This site on a selenoprotein from Sulfolobaceae poses a mixed chemical problem: aromatic and aliphatic side chains lie among charged groups and exposed backbone, so a binder must cover the greasy parts while satisfying the polar ones. The binder is a nanobody, numbered sequentially along its chain. All structures and binding changes described here are computational predictions, not observations.

Target: MHSVKIVYCRPCGYLDRAINLARDILAYFENVEVTLEQGKNGIFDVYLNGELIFSRYQEKRFPEHEEILKQIGKKVIIS

Starting nanobody: QVQLQESGGGLVQAGGSLRLSCAASGNTGSIYSMGWYRQAPGKEREFVAGIIQDIISYADSVKGRFTISRDNAKNTVYLQMNSLKPEDTAVYYCAARLRGSPPAYWGQGTQVTVSS

Backbone model:
């Protein structure tokens, strides 16, 4: 079972973005669970198995769903 | 209950191209994912490219040079390798996983050798 965590700024209005990303992840990958964690201060971070794979702070943008799906895909082809 | 057969490996000069094929047989209707891995002498087996549904992923070292594709009617996955470099020399393995989290299935591998 692979684990994805999305930490999103609730007061910033990022909930819909987090939910839509989670929906796509669950639609494309079996054996993946997704956790949404409320945060603040403009955060939008995505973790795969505890490893940070995207940070809005670092990239200064929101992720495209395809780039996240491709990063997850690398790890789950055979596991 | 899936068998994977690779073909298309060989010797090629740097800058050249090669096309690998992986034909799946057996319980192919349950295939969840397929992909290519490679192993150079003295190194660990590494991910090269893979497909899950319509999501295609590549290792950074091959992006822009290699293309994975799939023919669902033939249950076959291809790896088009362009602009080959000596560091691409490895045994290339086809891998597949079935739905419901069974163990991965592996082909026997095909040697790709890129001479300078």
């Amino acid at each position: 079972m692979h684990s994805v965590k999305i930490v999103y700024c609730r007061p910033c209005g990022y909930l819909d973005r987090a939910i839509n990303l989670a929906r796509d992840i669950l639609a494309y990958f079996e054996n993946v669970e997704v956790t949404l964690e409320q945060g603040k201060n403009g955060i939008f971070d995505v973790y795969l198995n505890g490893e940070l794979i995207f940070s809005r702070y670092q990239e200064k943008r929101f992720p495209e769903h395809e780039e996240i799906l491709k990063q997850i895909g690398k790890k789950v082809i055979i596991s | 209950q899936v068998q994977l057969q690779e073909s298309g490996g060989g010797l090629v000069q740097a800058g050249g191209s090669l096309r690998l094929s992986c034909a799946a047989s057996g319980n192919t209707g349950s295939i969840y994912s397929m992909g290519w891995y490679r192993q150079a002498p003295g190194k660990e087996r590494e991910f090269v490219a893979g497909i899950i549904q319509d999501i295609i992923s590549y290792a950074d070292s091959v992006k822009g040079r290699f293309t994975i594709s799939r023919d669902n009617a033939k249950n076959t996955v291809y790896l088009q390798m362009n602009s080959l470099k000596p560091e691409d020399t490895a045994v290339y393995y086809c891998a597949a996983r079935l739905r419901g989290s069974p163990p991965a299935y592996w082909g026997q591998g095909t040697q790709v050798t890129v001479s300078s």

The site spans target residues Ala27 to Asn31 and a C-terminal stretch from Glu66 to Ser79. Each variant is compared with the parent sequence, the best design at that point.

Y32F+D54E alters two hydrogen-bond partners: binder Tyr32 bonds to the backbone of target Glu30, and binder Asp54 bonds to target Tyr28. The pair is expected to reduce affinity sharply. Phe32 still rests against Glu30, but Glu54 only grazes Tyr28 and neither bond survives, probably because one side chain lacks a hydroxyl and the other misplaces its carboxylate.

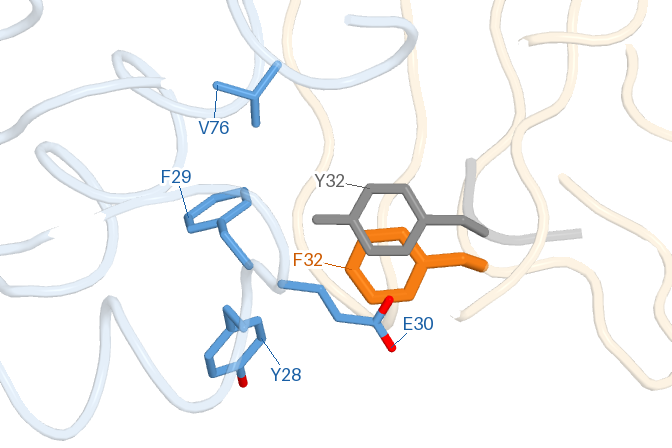
Y32F beside target Tyr28, Phe29, Glu30 and Val76, with the old side chain gray, the new one orange and target residues blue. Only one of the repeated predictions is pictured each time, with dashes for its possible hydrogen bonds; the text counts only contacts that most of the models share.

In S33W+G35A, the original Ser33 bonds to the backbone of target Ile77 and packs against that residue, which Gly35 scarcely reaches. A large reduction in affinity is expected. The variant has no reliable modelled pose, and crowding around Ile77 is a plausible cause.

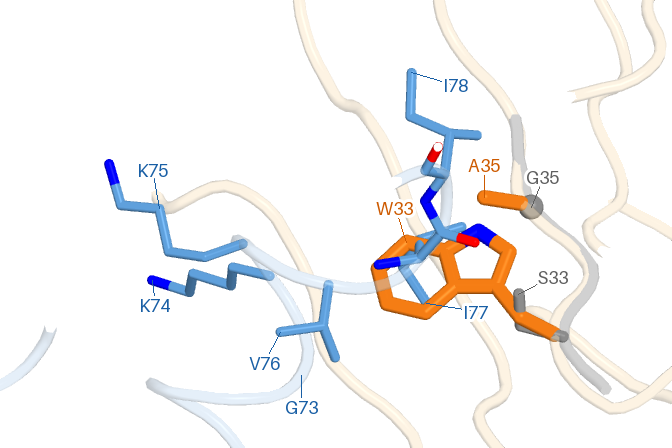
S33W+G35A overlaid on the parent pose, near target Val76, Ile77 and Ile78.

I56K+G100R replaces Ile56, marginally in contact with target Lys70, and Gly100, whose backbone bonds to target Glu30. It is expected to enhance affinity and becomes the parent sequence. Both contacts persist, while binder Ser57 gains target Gly73 and binder Ile52 loses target Val76. Arg100 may suit the negative charge of Glu30, but no salt bridge appears, and neither change can be credited alone.

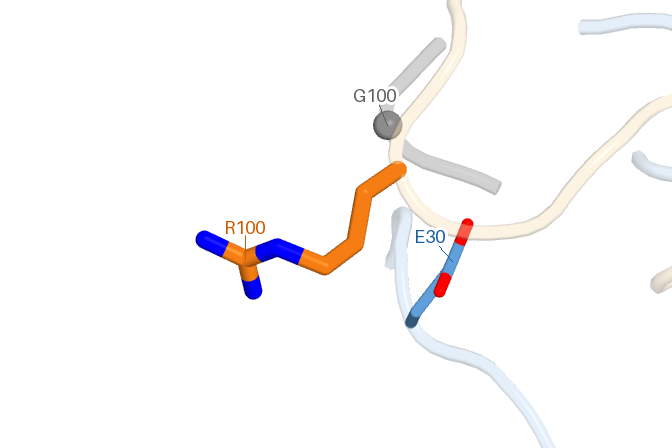
G100R beside target Glu30.

S33M+R97S removes the serine that bonds to target Ile77 and an arginine that forms a salt bridge with target Glu30 and lies against Ile78 and Ser79. Affinity is expected to fall steeply. No dependable pose emerges; methionine may be too bulky, serine too short to replace arginine, or both.

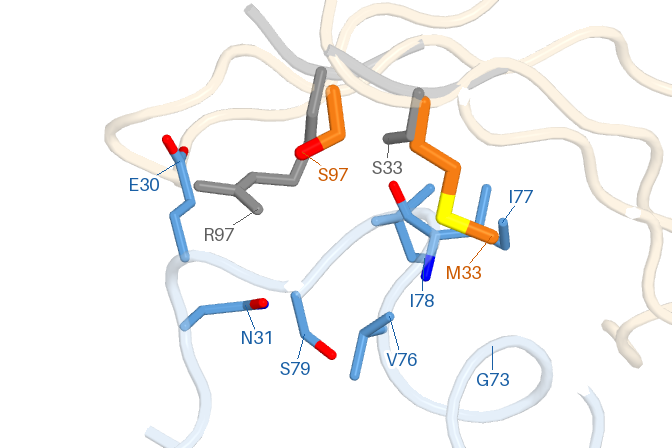
S33M+R97S overlaid on the parent pose, near target Glu30, Ile77, Ile78 and Ser79.

Binder Ile55 nestles against target Tyr28, Leu69 and Lys70, whereas Arg99 only brushes Glu30. Changing them through I55Y+R99W is expected to reduce affinity greatly. The placement is uncertain, and a ring may fit poorly where branched isoleucine sat.

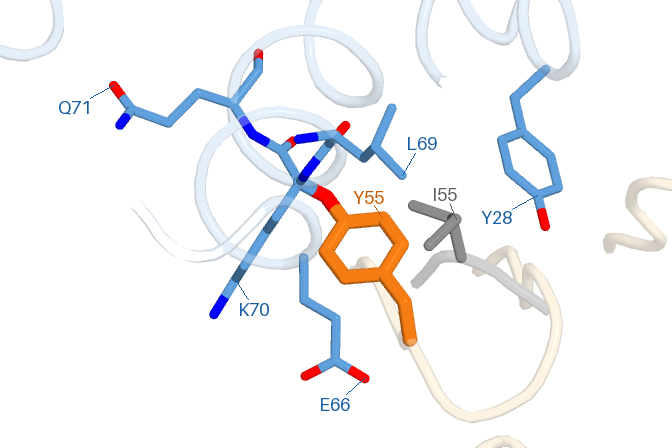
I55Y among target Tyr28, Glu66, Leu69 and Lys70.

Q53Y+A104Y puts tyrosines in place of Gln53, which lies on target Tyr28, and Ala104, which lies on target Ile78. Much lower affinity is expected. The binding mode is unresolved, perhaps because one or both positions lack room for a ring.

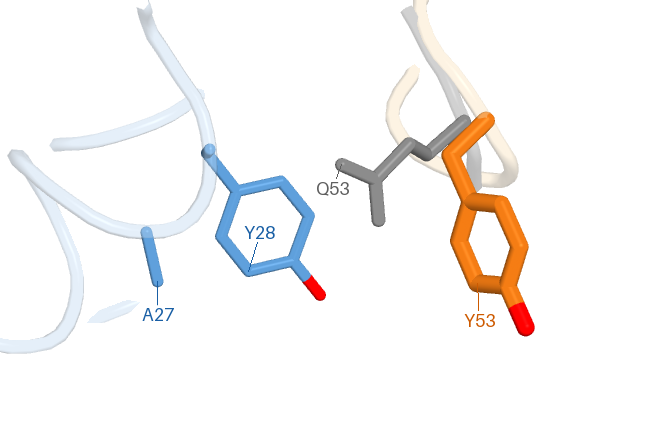
Q53Y overlaid on the parent pose, beside target Ala27 and Tyr28.

Y32L+G35W changes Tyr32, here bonded to the backbone of target Tyr28 and Glu30, and Gly35, at the edge of target Ile77. This variant is expected to reduce affinity severely and cannot be placed with confidence. Leucine has no hydroxyl to offer, and tryptophan may overfill the space glycine leaves.

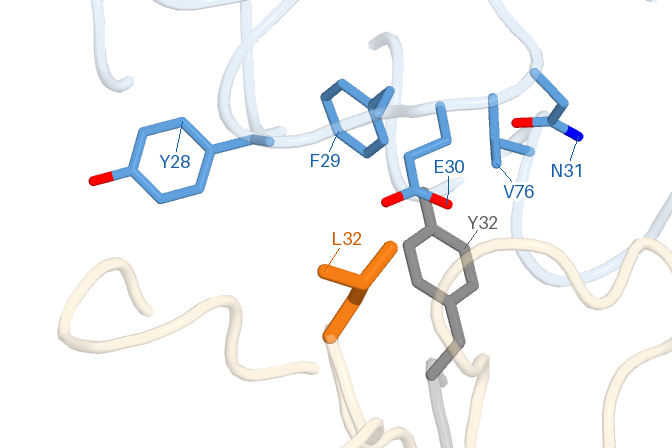
Y32L beside target Tyr28, Phe29, Glu30 and Asn31.

I52V+R99H trims Ile52, which contacts target Phe29 and Ile77, and replaces Arg99, which hardly meets target Glu30. The combination is expected to enhance affinity and is carried forward. Val52 keeps only Phe29, while His99 both packs against and hydrogen-bonds to Glu30, which loses its salt bridge to binder Arg97. Binder Tyr32 gives up its bond to Tyr28 but gains Phe29, Tyr37 reaches Ile77, and Gln53 bonds to the Ala27 backbone. The smaller valine may let the surfaces settle together, although the histidine could equally explain the gain.

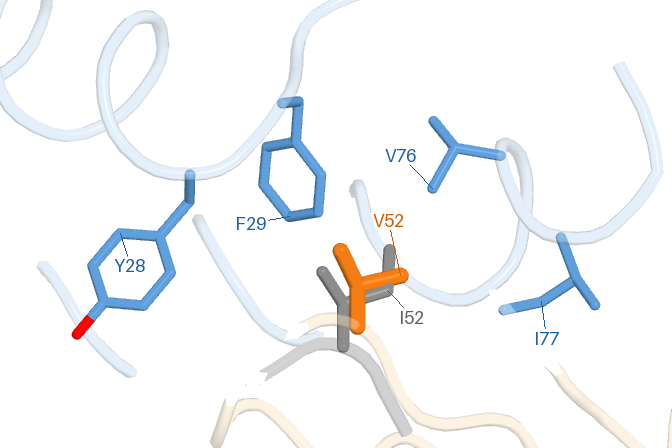
I52V among target Tyr28, Phe29, Val76 and Ile77.

G50N adds a side chain where Gly50 sits just within reach of target Ile77. On its own it is expected to reduce affinity markedly. No trustworthy pose results, suggesting that a polar amide cannot be accommodated beside this hydrophobic residue.

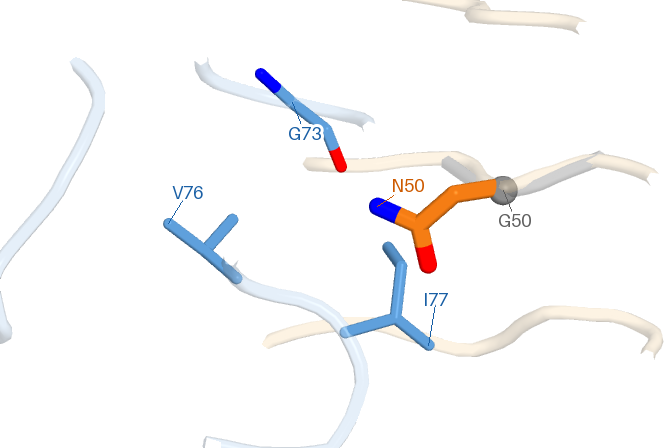
G50N overlaid on the parent pose, near target Gly73, Val76 and Ile77.

Binder Tyr32 now lies across target Phe29, Glu30 and Asn31, bonding to Asn31 and the Glu30 backbone, while Ser57 bonds to the backbone of target Lys70 and touches Gly73 and Lys74. Y32W+S57G is expected to cause a large drop in affinity. Its pose is undetermined, and removing a hydroxyl from each side of the site is a likely cause.

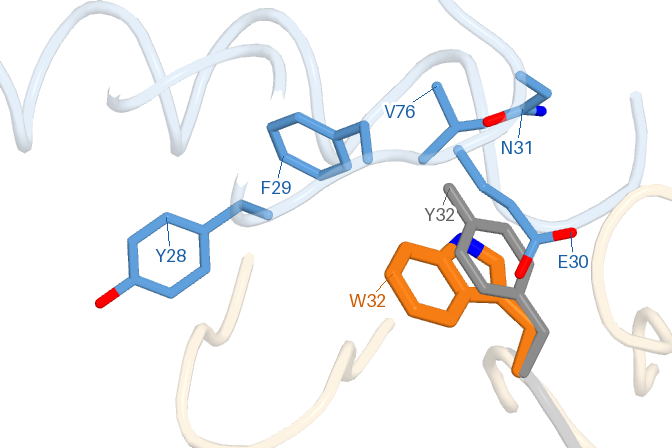
Y32W overlaid on the parent pose, near target Phe29, Glu30 and Asn31.

G29F+K56T involves binder Gly29, which has no stable target contact, and Lys56, which skims target Lys70. Affinity is expected to be far lower. The variant has no credible pose, and the old contacts do not explain why; glycine may be needed for the shape of CDR1.

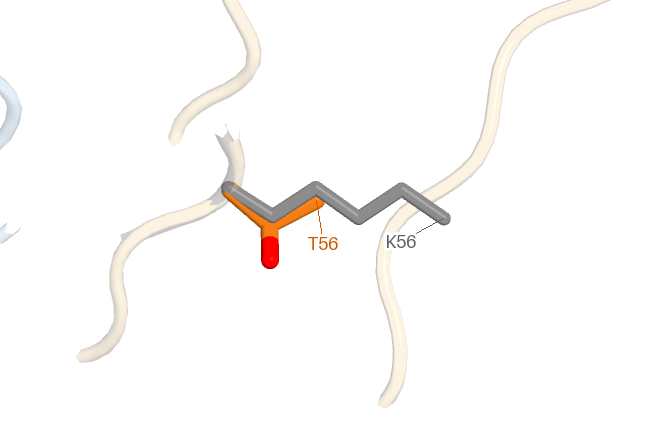
K56T, with no target residue close enough to be drawn.

Y32K changes only the tyrosine spanning target Phe29, Glu30 and Asn31. A substantial reduction in affinity is expected. Lys32 hardly contacts Glu30 despite its opposite charge, binder Gln53 loses its bonds to the Ala27 and Tyr28 backbone, and Arg97 slips off Ile77. Tyrosine's ring and hydroxyl together seem to support the neighboring contacts.

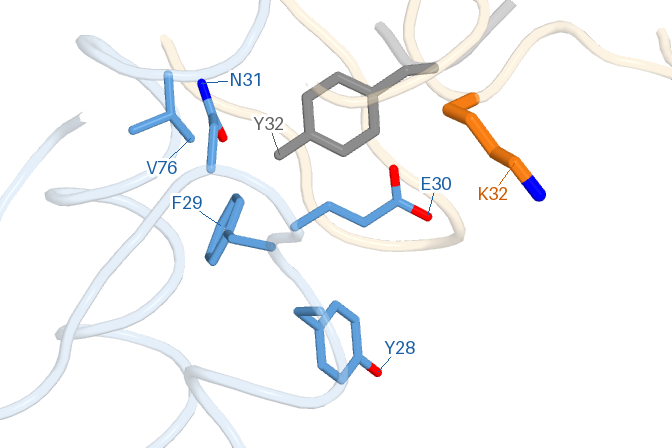
Y32K beside target Tyr28, Phe29, Glu30 and Asn31.

V52I+A95P restores isoleucine where Val52 touches target Phe29, and replaces Ala95, which borders target Ile77 and Ile78. It is expected to reduce affinity. Ile52 regains Ile77 and Pro95 packs against Ile78, but binder Tyr32 loses Phe29, and Gln53 and Arg97 lose their bonds to the backbone of Tyr28 and Ser79, respectively. Added bulk at either position may disturb more useful contacts than it creates.

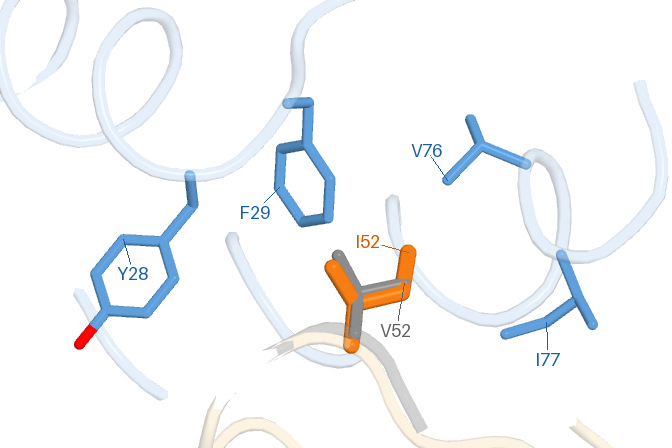
V52I among target Tyr28, Phe29, Val76 and Ile77.

D54N swaps the carboxylate bonded to target Tyr28 for an amide of similar size. This is expected to reduce affinity strongly. The pose shifts, Asn54 makes no lasting contact, and binder Tyr32, Tyr37 and Gln53 lose their holds on Phe29, Ile77 and Ala27. Taken with the glutamate variant, this suggests that both aspartate's charge and its length matter.

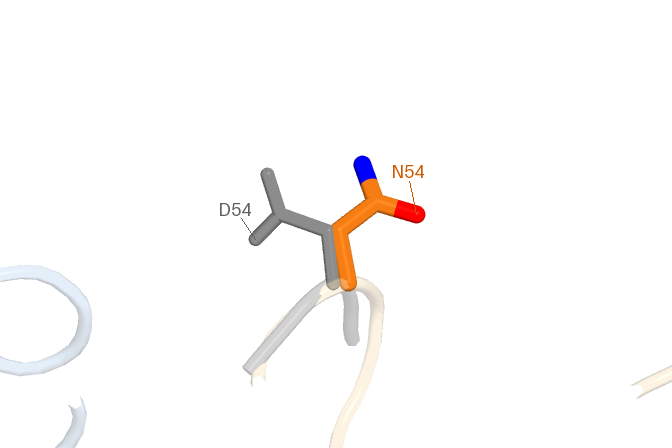
D54N with the earlier binder overlaid on the new pose and no target residue close enough to be drawn.

G35S+R97Q changes Gly35, on the fringe of target Ile77, and Arg97, which runs along target Ile77 to Ser79 and bonds to the Ser79 backbone. The expected reduction in affinity is large, and the pose is unreliable. Glutamine may lack the reach or charge to engage the target's tail, or serine may crowd position 35.

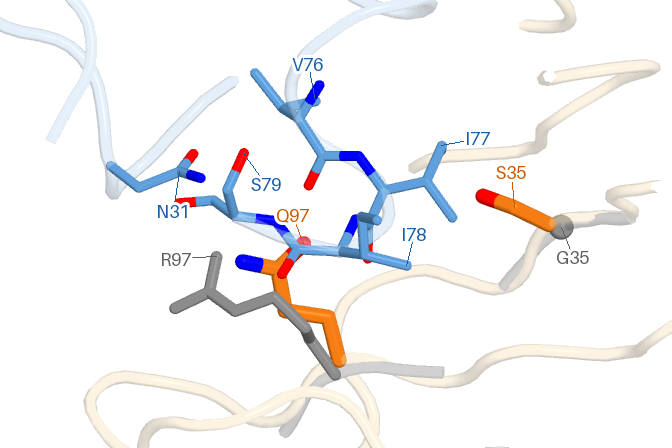
G35S+R97Q overlaid on the parent pose, near target Ile77, Ile78 and Ser79.

S33A removes the hydroxyl from the serine that packs against target Ile77 and bonds to its backbone. The change is expected to enhance affinity and joins the parent sequence. Ala33 only lightly meets Val76 and Ile77, but binder Arg97 now bonds to the Ile77 backbone, while ceasing to pack against Ile78 and Ser79. Binder Asp54 gains packing on Tyr28 as Gln53 loses its bond there. A small nonpolar group probably suits this spot because arginine can take over serine's polar role.

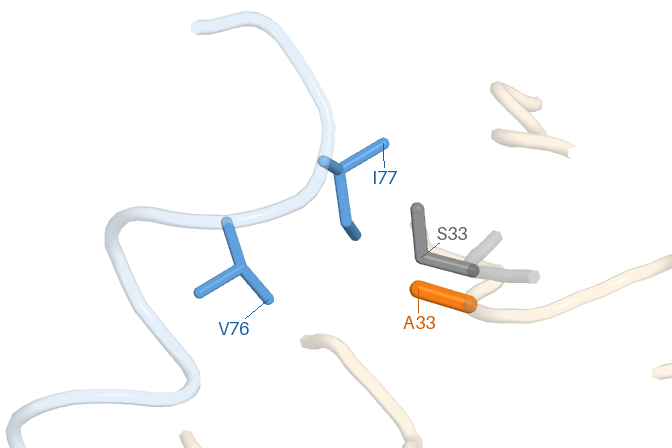
S33A beside target Val76 and Ile77.

G35N+I55V enlarges Gly35, near target Ile77, and shortens Ile55, which contacts target Tyr28, Leu69 and Lys70. Affinity is expected to decline heavily. With no settled pose, crowding at 35 and incomplete filling at 55 both remain possible explanations.

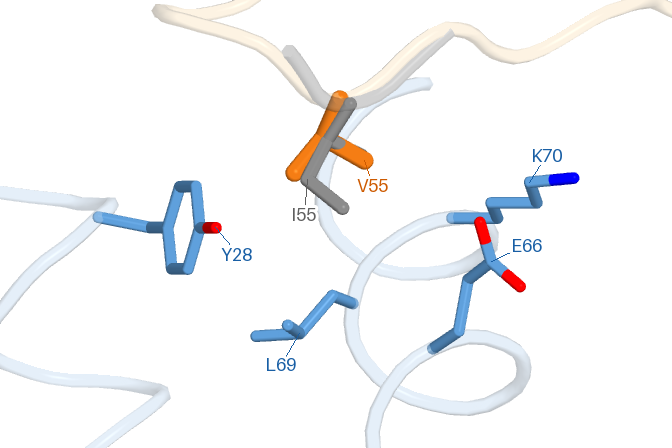
I55V overlaid on the parent pose, among target Tyr28, Leu69 and Lys70.

A33F places a ring where Ala33 just reaches target Val76 and Ile77. It is expected to reduce affinity drastically and yields no convincing pose. Consistent with the tryptophan and methionine variants, the space seems too tight for a large side chain, even a hydrophobic one.

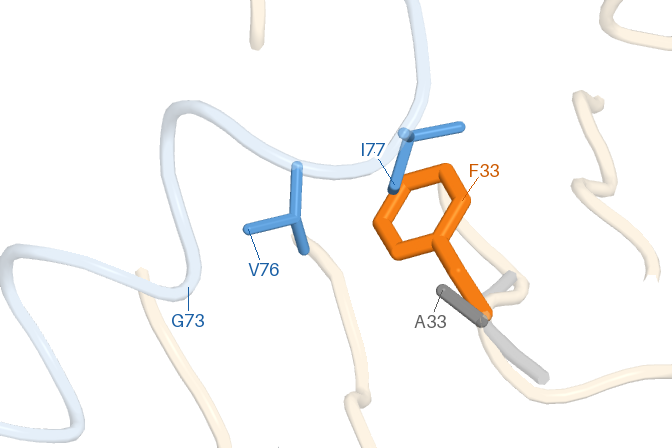
A33F overlaid on the parent pose, near target Gly73, Val76 and Ile77.

The best design carries S33A+I52V+I56K+R99H+G100R. Its interface is modelled with confidence, and its expected affinity is far above that of the starting nanobody.

Final nanobody: QVQLQESGGGLVQAGGSLRLSCAASGNTGSIYAMGWYRQAPGKEREFVAGIVQDIKSYADSVKGRFTISRDNAKNTVYLQMNSLKPEDTAVYYCAARLHRSPPAYWGQGTQVTVSS

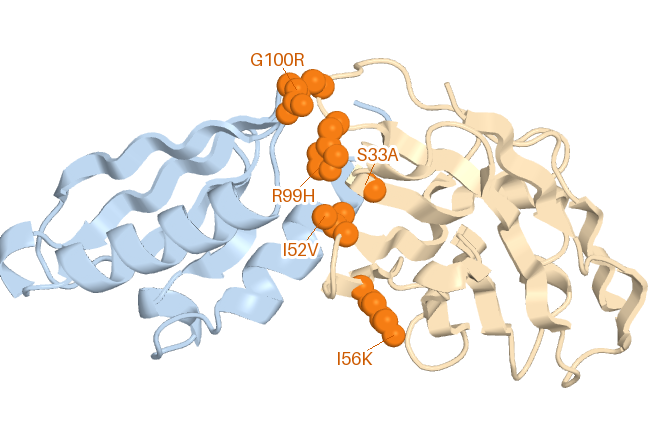
The final complex, with the target pale blue, the binder pale orange and side chains that differ from the start as orange spheres.

The predictions favor precisely placed hydrogen bonds around a compact nonpolar center. Binder Tyr32 and Asp54 have the clearest support, holding target Phe29 to Asn31 and Tyr28, respectively. Gln53, Ser57 and Arg97 bond to exposed target backbone, Ile55 fills the patch beside Leu69, and His99 engages Glu30, although each was changed only in pairs. Val52 covers target Phe29, while unchanged framework residues complete the interface: Tyr37 and Trp106 against the target's terminal isoleucines, and Phe47 and Asp60 against Lys74.

Facing target Ile77, the predictions favor very small residues: alanine at 33, glycine at 50 and probably glycine at 35. They disfavor adding bulk there, or replacing Tyr32 or Asp54, even with close chemical relatives.